The target is an RNase III domain-containing protein from bacteria, part of a family known for cutting double-stranded RNA. Its sequence here, which may be one domain of the full protein, is: MSLEENLGYFFFDKRILARSLTRRSYAMEQPQPCAHQEAYSLLGSALIDAVLTEWLIRSGCDSQQDIVFRKIELKQVENLARIGQALEIGYRIKRGAAENQQNVDEQPDVLAETVEAAIAAIYFDGGYSAARQTIQRIFKLEPL

The starting design is a 75-residue minibinder whose two helices both contact the target. Its sequence is: DEEVREALEEQFDAVSELLKEVFEILKAAFKARREAREAGDEDGADEISEKIDILLAIYHVLQAIRSALRRALNQ

Helix 1 of the binder lies along the target helix that carries Gln65, Asp66, Val68, Phe69, Ile72 and Glu73. Binder Phe23, Leu26, Lys27 and Phe30 all touch target Phe69. Phe23 also reaches Ile72, Glu73 and Gln76, and Phe30 reaches Gln65 and Asp66. Binder Arg33 forms a hydrogen bond to target Gln65 and a salt bridge with target Asp66.

Helix 2 of the binder adds Ile52 and Leu56, which contact target Gln65, with Leu56 also touching Val68. Binder Asp53 hydrogen-bonds to Gln65, as does the backbone of binder Ser49. Binder Tyr59 and His60 lie against target Ile72, and Tyr59 hydrogen-bonds to Gln76. Further along, binder Arg66 and Arg70 form salt bridges with target Asp109, and Arg70 forms another with Glu113. Near the end of the chain, the backbone of binder Asn74 hydrogen-bonds to target Arg24.

The structures and the effects on binding described here all come from computation; none has been tested by experiment. Each trial is compared with the reference, the best design so far, which at first is the starting design.

## Trial 1: tyrosine 59 to methionine

The mutation of binder tyrosine 59 to methionine is expected to reduce affinity, and the reference stays as it is. Tyr59, on helix 2, touches target Ile72 and hydrogen-bonds to target Gln76. Met59 keeps the first contact but loses the second, and binder Leu56 also loses its contact with target Val68. A likely reason is that methionine is nonpolar and cannot replace the hydrogen bond of the tyrosine hydroxyl.

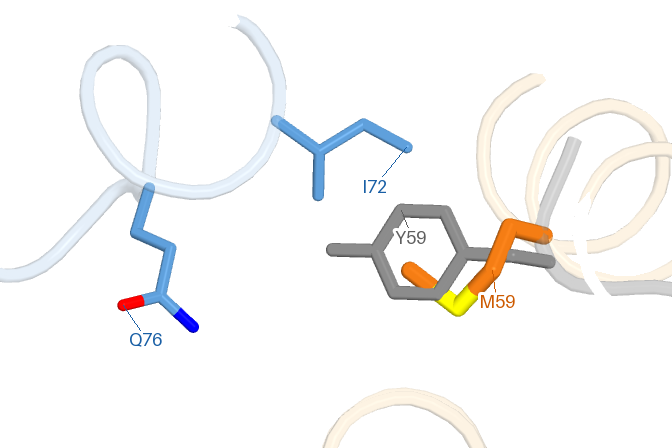
Close-up of tyrosine 59 to methionine, with the old side chain in gray, the new one in orange and target residues Ile72 and Gln76 in blue. These views use one predicted model apiece and draw its polar contacts as dashes; the description keeps to bonds found in a majority of the models.

## Trial 2: arginine 70 to tryptophan

Replacing binder arginine 70 with tryptophan is predicted to boost binding, and the mutated design becomes the new reference. Arg70, on helix 2, touches target Asp109 and forms salt bridges with Asp109 and Glu113. Trp70 gives up both salt bridges, yet it still lies against Asp109, adds contacts with Val110 and Glu113, and hydrogen-bonds to Glu113. The large aromatic ring probably gains more from the added contact, including that with nonpolar Val110, than is lost with the charge pairs.

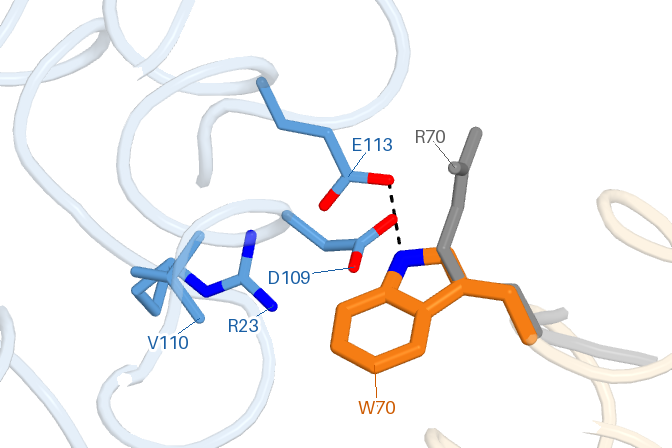
Close-up of arginine 70 to tryptophan, with target residues Arg23, Asp109, Val110 and Glu113.

## Trial 3: phenylalanine 23 to glutamine

With binder phenylalanine 23 changed to glutamine, the mutation is predicted to be very harmful. The reference, now carrying Trp70, is unchanged. Phe23 sits on helix 1 against target Phe69, Ile72, Glu73 and Gln76. Gln23 holds on to Phe69 and Gln76 and gains a hydrogen bond to Gln76, but it no longer touches Ile72 or Glu73. The new hydrogen bond apparently does not repay the loss of a large aromatic side chain beside nonpolar target residues.

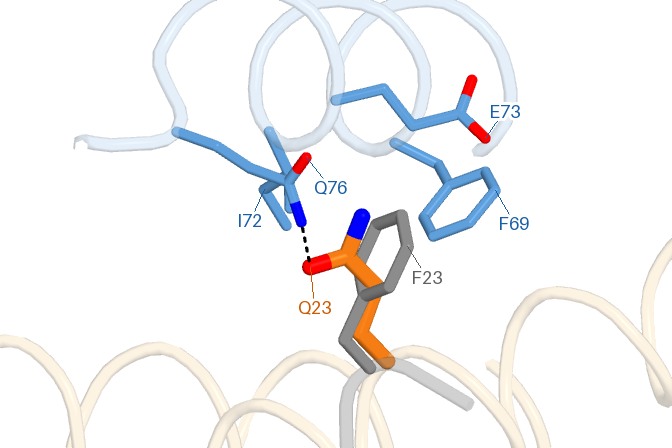
Close-up of phenylalanine 23 to glutamine, with target residues Phe69, Ile72, Glu73 and Gln76.

## Trial 4: phenylalanine 30 to proline

Changing binder phenylalanine 30 to proline is expected to reduce affinity by a large margin, so the reference is kept. Phe30, on helix 1, contacts target Gln65, Asp66 and Phe69, whereas Pro30 has no lasting contact with the target. The damage extends beyond this position: binder Arg33 loses its salt bridge with target Asp66, and the backbone of binder Asn74 loses its hydrogen bond to target Arg24. Proline fits poorly within a helix, which may explain why neighboring contacts suffer along with the lost ring.

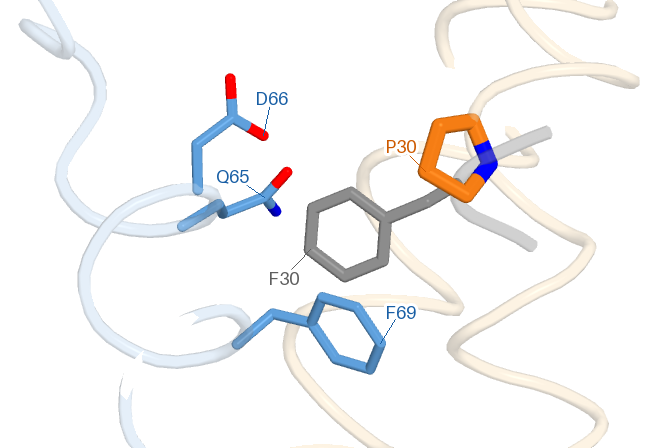
Close-up of phenylalanine 30 to proline, with target residues Gln65, Asp66 and Phe69.

## Trial 5: arginine 33 to phenylalanine

The mutation of binder arginine 33 to phenylalanine is predicted to diminish binding, and the reference does not change. Arg33, on helix 1, hydrogen-bonds to target Gln65 and pairs with the negative charge of target Asp66. Phe33 makes no lasting contact with the target. Binder Ser49 gains a hydrogen bond to Gln65, but this does not appear to compensate. The probable cause is that an uncharged ring cannot form a salt bridge with Asp66.

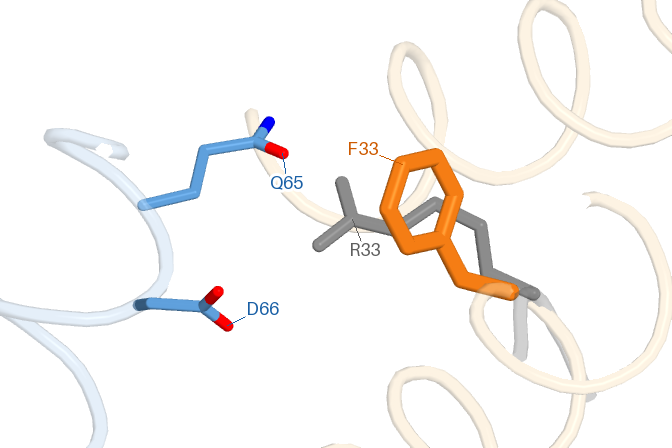
Close-up of arginine 33 to phenylalanine, with target residues Gln65 and Asp66.

## Trial 6: serine 49 to histidine and arginine 66 to tryptophan

Together, serine 49 to histidine and arginine 66 to tryptophan, both on binder helix 2, are predicted to be very harmful; the reference stands. In the reference, the backbone of Ser49 hydrogen-bonds to target Gln65, and Arg66 forms a salt bridge with target Asp109. The prediction does not settle on a reliable placement for the double mutant, so its new contacts cannot be read. Tryptophan cannot replace the charge of Arg66, but the trial does not show which mutation does the damage.

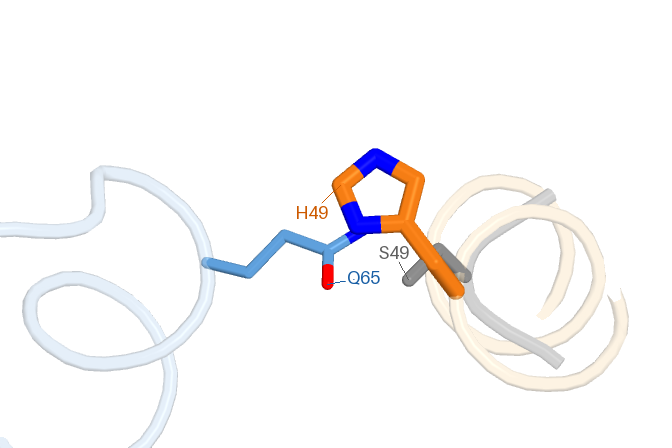
Close-up of serine 49 to histidine, with target residue Gln65.

## Trial 7: leucine 26 to isoleucine and phenylalanine 30 to leucine

Two helix 1 mutations, leucine 26 to isoleucine and phenylalanine 30 to leucine, are together predicted to be harmless, with no clear change from the reference, which is retained. Ile26 keeps the contact of Leu26 with target Phe69. Leu30 also stays against Phe69 but no longer reaches target Gln65 or Asp66. Elsewhere, binder Ser49 gains a hydrogen bond to Gln65, while the backbone of binder Asn74 loses its bond to target Arg24. Both new side chains remain nonpolar, which may be why contact with Phe69 survives.

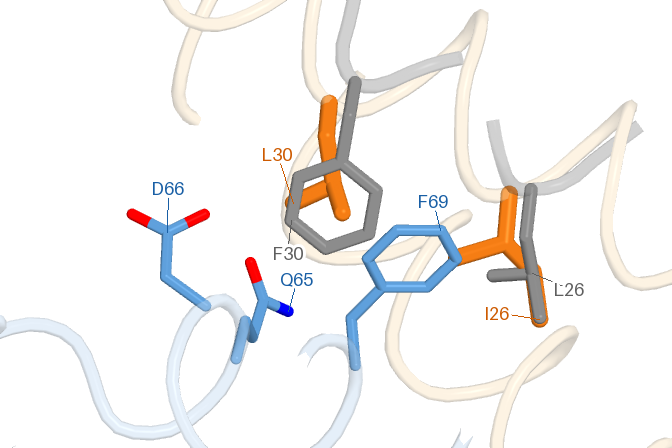
Close-up of leucine 26 to isoleucine and phenylalanine 30 to leucine, with target residues Gln65, Asp66 and Phe69.

## Trial 8: phenylalanine 23 to tyrosine and leucine 56 to phenylalanine

Phenylalanine 23 to tyrosine on helix 1, combined with leucine 56 to phenylalanine on helix 2, is expected to enhance affinity. The double mutant becomes the new reference. Tyr23 keeps every target contact of Phe23 and adds a hydrogen bond to target Glu73. Phe56 keeps the contacts of Leu56 with target Gln65 and Val68 and extends to Phe69 and Ile72. Added polarity at one position and a larger aromatic surface at the other could each contribute, but their shares cannot be separated.

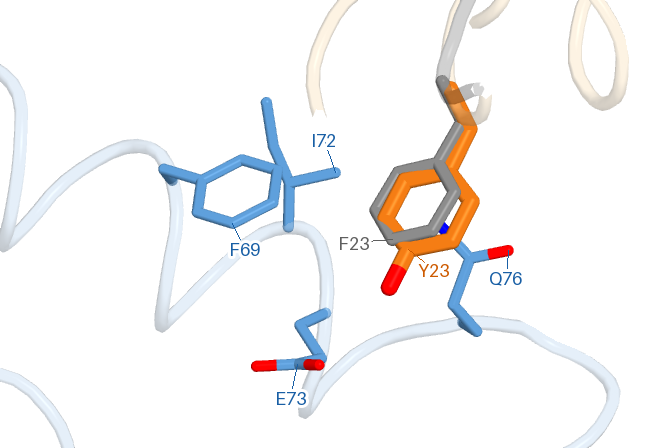
Close-up of phenylalanine 23 to tyrosine, with target residues Phe69, Ile72, Glu73 and Gln76.

## Trial 9: asparagine 74 to glutamine

Near the end of helix 2, binder asparagine 74 to glutamine is predicted to be harmless: binding stays about level, and the reference is not replaced. The backbone of Asn74 hydrogen-bonds to target Arg24. With Gln74 that bond is gone, and a hydrogen bond to the neighboring target residue Arg23 appears. One polar contact seems to stand in for another.

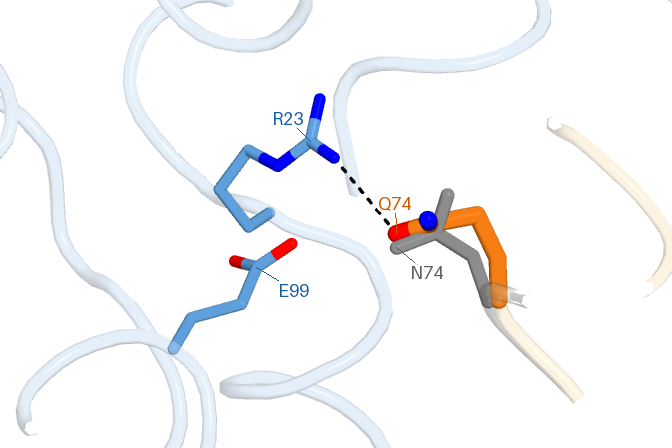
Close-up of asparagine 74 to glutamine, with target residues Arg23 and Glu99.

## Trial 10: aspartate 53 to glycine and serine 67 to lysine

The paired helix 2 mutations aspartate 53 to glycine and serine 67 to lysine are predicted to make little difference to binding, and the reference remains. Asp53 hydrogen-bonds to target Gln65; Gly53, which has no side chain to do so, keeps only marginal contact there. Neither Ser67 nor Lys67 has a lasting contact with the target. The Asp53 hydrogen bond may therefore matter little, although a small compensating effect of Lys67 cannot be excluded.

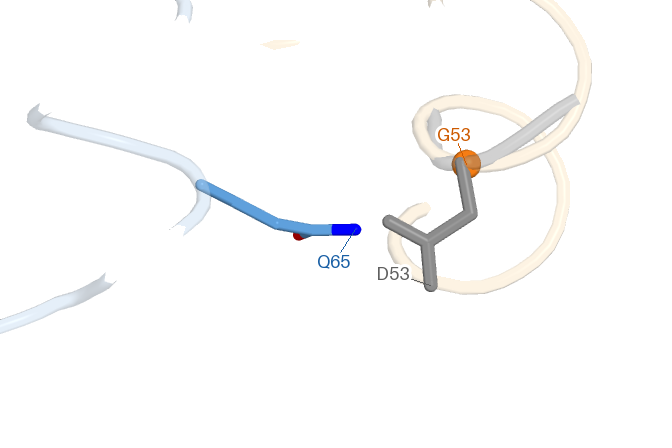
Close-up of aspartate 53 to glycine, with target residue Gln65.

## Trial 11: tryptophan 70 to arginine

Returning binder tryptophan 70 to arginine is expected to reduce affinity, so the reference keeps its tryptophan. Arg70 regains salt bridges with target Asp109 and Glu113 and touches both, but it loses Trp70's contact with Val110 and its hydrogen bond to Glu113. It also brings a positive charge close to target Arg23. That repulsion, together with the smaller nonpolar surface, plausibly outweighs the charge pairs, in line with the opposite change in Trial 2.

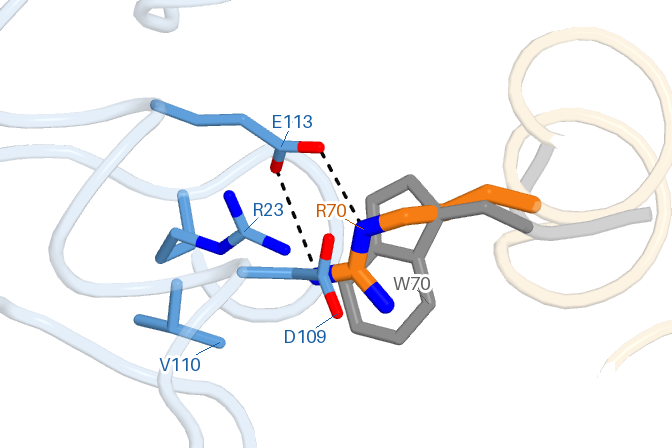
Close-up of tryptophan 70 to arginine, with target residues Arg23, Asp109, Val110 and Glu113.

## Trial 12: arginine 66 to methionine and asparagine 74 to histidine

Arginine 66 to methionine and asparagine 74 to histidine, both on binder helix 2, are together predicted to diminish binding severely, leaving the reference in place. Arg66 normally forms a salt bridge with target Asp109, and the backbone of Asn74 hydrogen-bonds to target Arg24. No dependable placement emerges for the double mutant, so its contacts remain unknown. Methionine carries no charge to pair with Asp109, which may contribute, but the effect cannot be assigned to either mutation.

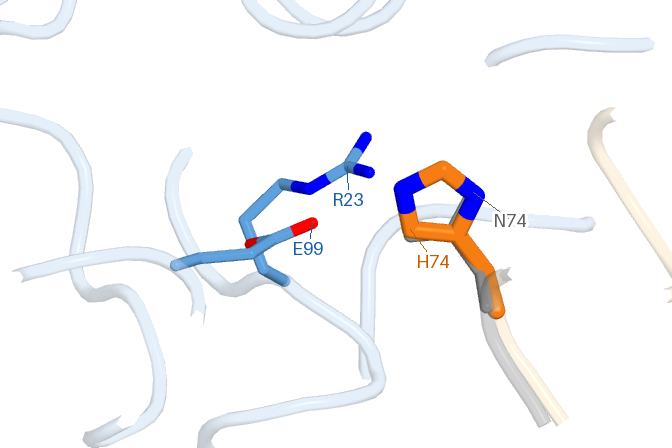
Close-up of asparagine 74 to histidine, with the variant laid onto the earlier design's pose and target residues Arg23 and Glu99 shown.

## Trial 13: glutamate 9 to glutamine and glycine 44 to arginine

Glutamate 9 to glutamine on helix 1 and glycine 44 to arginine on helix 2 are jointly predicted to be harmless, and the reference is unchanged. Neither position has a lasting contact with the target before or after mutation. Both mutations alter charge, but apparently too far from the interface to matter.

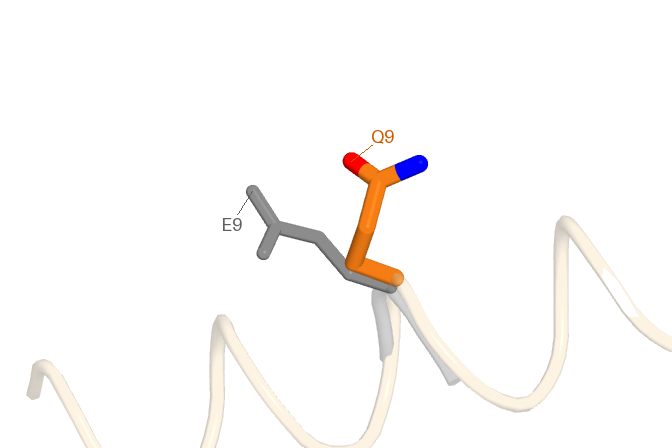
Close-up of glutamate 9 to glutamine, with no target residue close enough to be drawn.

## Trial 14: tyrosine 23 to serine and phenylalanine 56 to isoleucine

The combination of tyrosine 23 to serine and phenylalanine 56 to isoleucine is predicted to be very harmful; the reference holds. Ser23 retains only a hydrogen bond to target Gln76, losing the contacts of Tyr23 with Phe69, Ile72 and Glu73. Ile56 still touches target Val68 but not Gln65, Phe69 or Ile72. Binder Lys27 also loses its contact with Phe69, and binder Tyr59 its hydrogen bond to Gln76. Two aromatic rings give way to smaller side chains at once, a probable cause that leaves their separate contributions open.

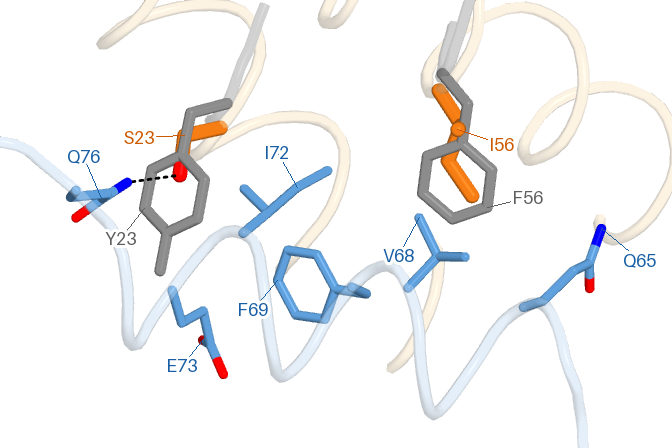
Close-up of tyrosine 23 to serine and phenylalanine 56 to isoleucine, with target residues Gln65, Val68, Phe69, Ile72, Glu73 and Gln76.

## Trial 15: lysine 20 to proline and phenylalanine 30 to glutamine

On helix 1, lysine 20 to proline and phenylalanine 30 to glutamine are together expected to reduce affinity greatly, and the reference is kept. Lys20 has only a marginal contact with target Glu78, while Phe30 lies against target Gln65, Asp66 and Phe69. The double mutant has no trustworthy predicted placement, so nothing can be said of its contacts. A helix-disrupting proline and the loss of an aromatic ring are both plausible causes, and the trial does not separate them.

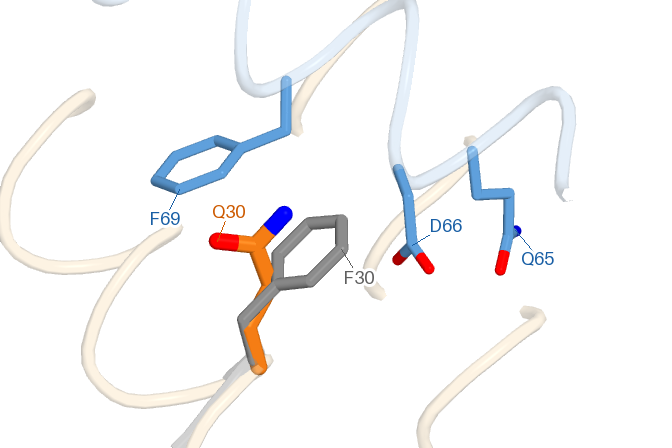
Close-up of phenylalanine 30 to glutamine, with the variant laid onto the earlier design's pose and target residues Gln65, Asp66 and Phe69 shown.

## Trial 16: leucine 26 to asparagine and phenylalanine 56 to glutamine

Leucine 26 to asparagine on helix 1 and phenylalanine 56 to glutamine on helix 2 are together predicted to be very harmful, and the reference again stays. Leu26 touches target Phe69, and Phe56 spans target Gln65, Val68, Phe69 and Ile72. Once more the mutant's placement is too uncertain for its contacts to be read. Putting polar side chains against this largely nonpolar patch is a likely cause, though the two mutations cannot be judged separately.

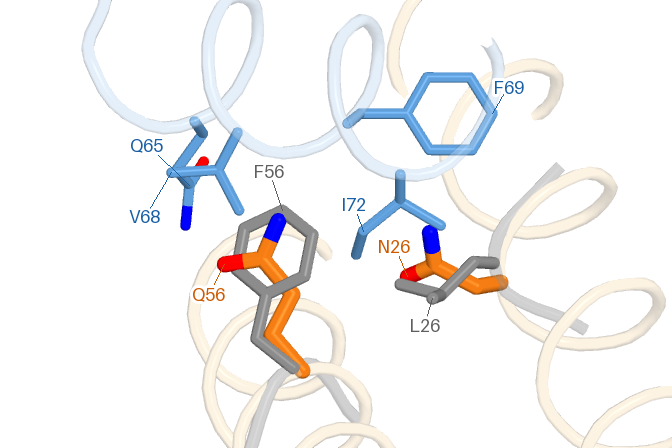
Close-up of leucine 26 to asparagine and phenylalanine 56 to glutamine, with the variant laid onto the earlier design's pose and target residues Gln65, Val68, Phe69 and Ile72 shown.

## The final design

The best design overall is the reference set in Trial 8. It differs from the starting design by phenylalanine 23 to tyrosine, leucine 56 to phenylalanine and arginine 70 to tryptophan, and its predicted binding is far better than that of the start. Its sequence is: DEEVREALEEQFDAVSELLKEVYEILKAAFKARREAREAGDEDGADEISEKIDILFAIYHVLQAIRSALWRALNQ

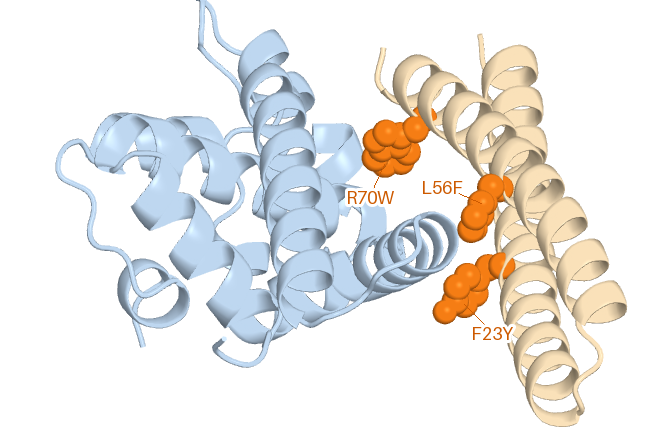
The whole final complex, with the target in pale blue, the binder in pale orange and the side chains that differ from the starting design as orange spheres.

## What this target wants from a binder

The predictions favor a nonpolar, largely aromatic surface against target Phe69, Ile72 and Val68. Binder position 23 needs an aromatic side chain: glutamine alone is strongly unfavorable, and tyrosine appears in the best design. Phenylalanine at position 56 is also part of that design, though its benefit is never isolated from that of Tyr23. Positions 26 and 30 tolerate a modest exchange among nonpolar side chains, but proline at 30 is to be avoided. Polar replacements at 26, 30 and 56 appear only in poor combinations, so the case against them is suggestive.

Around this patch, specific polar contacts matter. The predictions favor arginine at position 33, facing target Asp66, and tyrosine at 59, beside Ile72 and Gln76. Arginine at 66, facing Asp109, also looks worth keeping, since both combinations that remove it fare very badly, though neither isolates it. At position 70, tryptophan is preferred to arginine in both directions of exchange, so a salt bridge is not always the better choice, even beside acidic residues.

Other positions are more forgiving. Glutamine is acceptable at 74, and the hydrogen bond from Asp53 seems dispensable, with some doubt because Ser67 changes at the same time. Positions 9 and 44, away from the target, offer little to gain or lose in the one combination tried.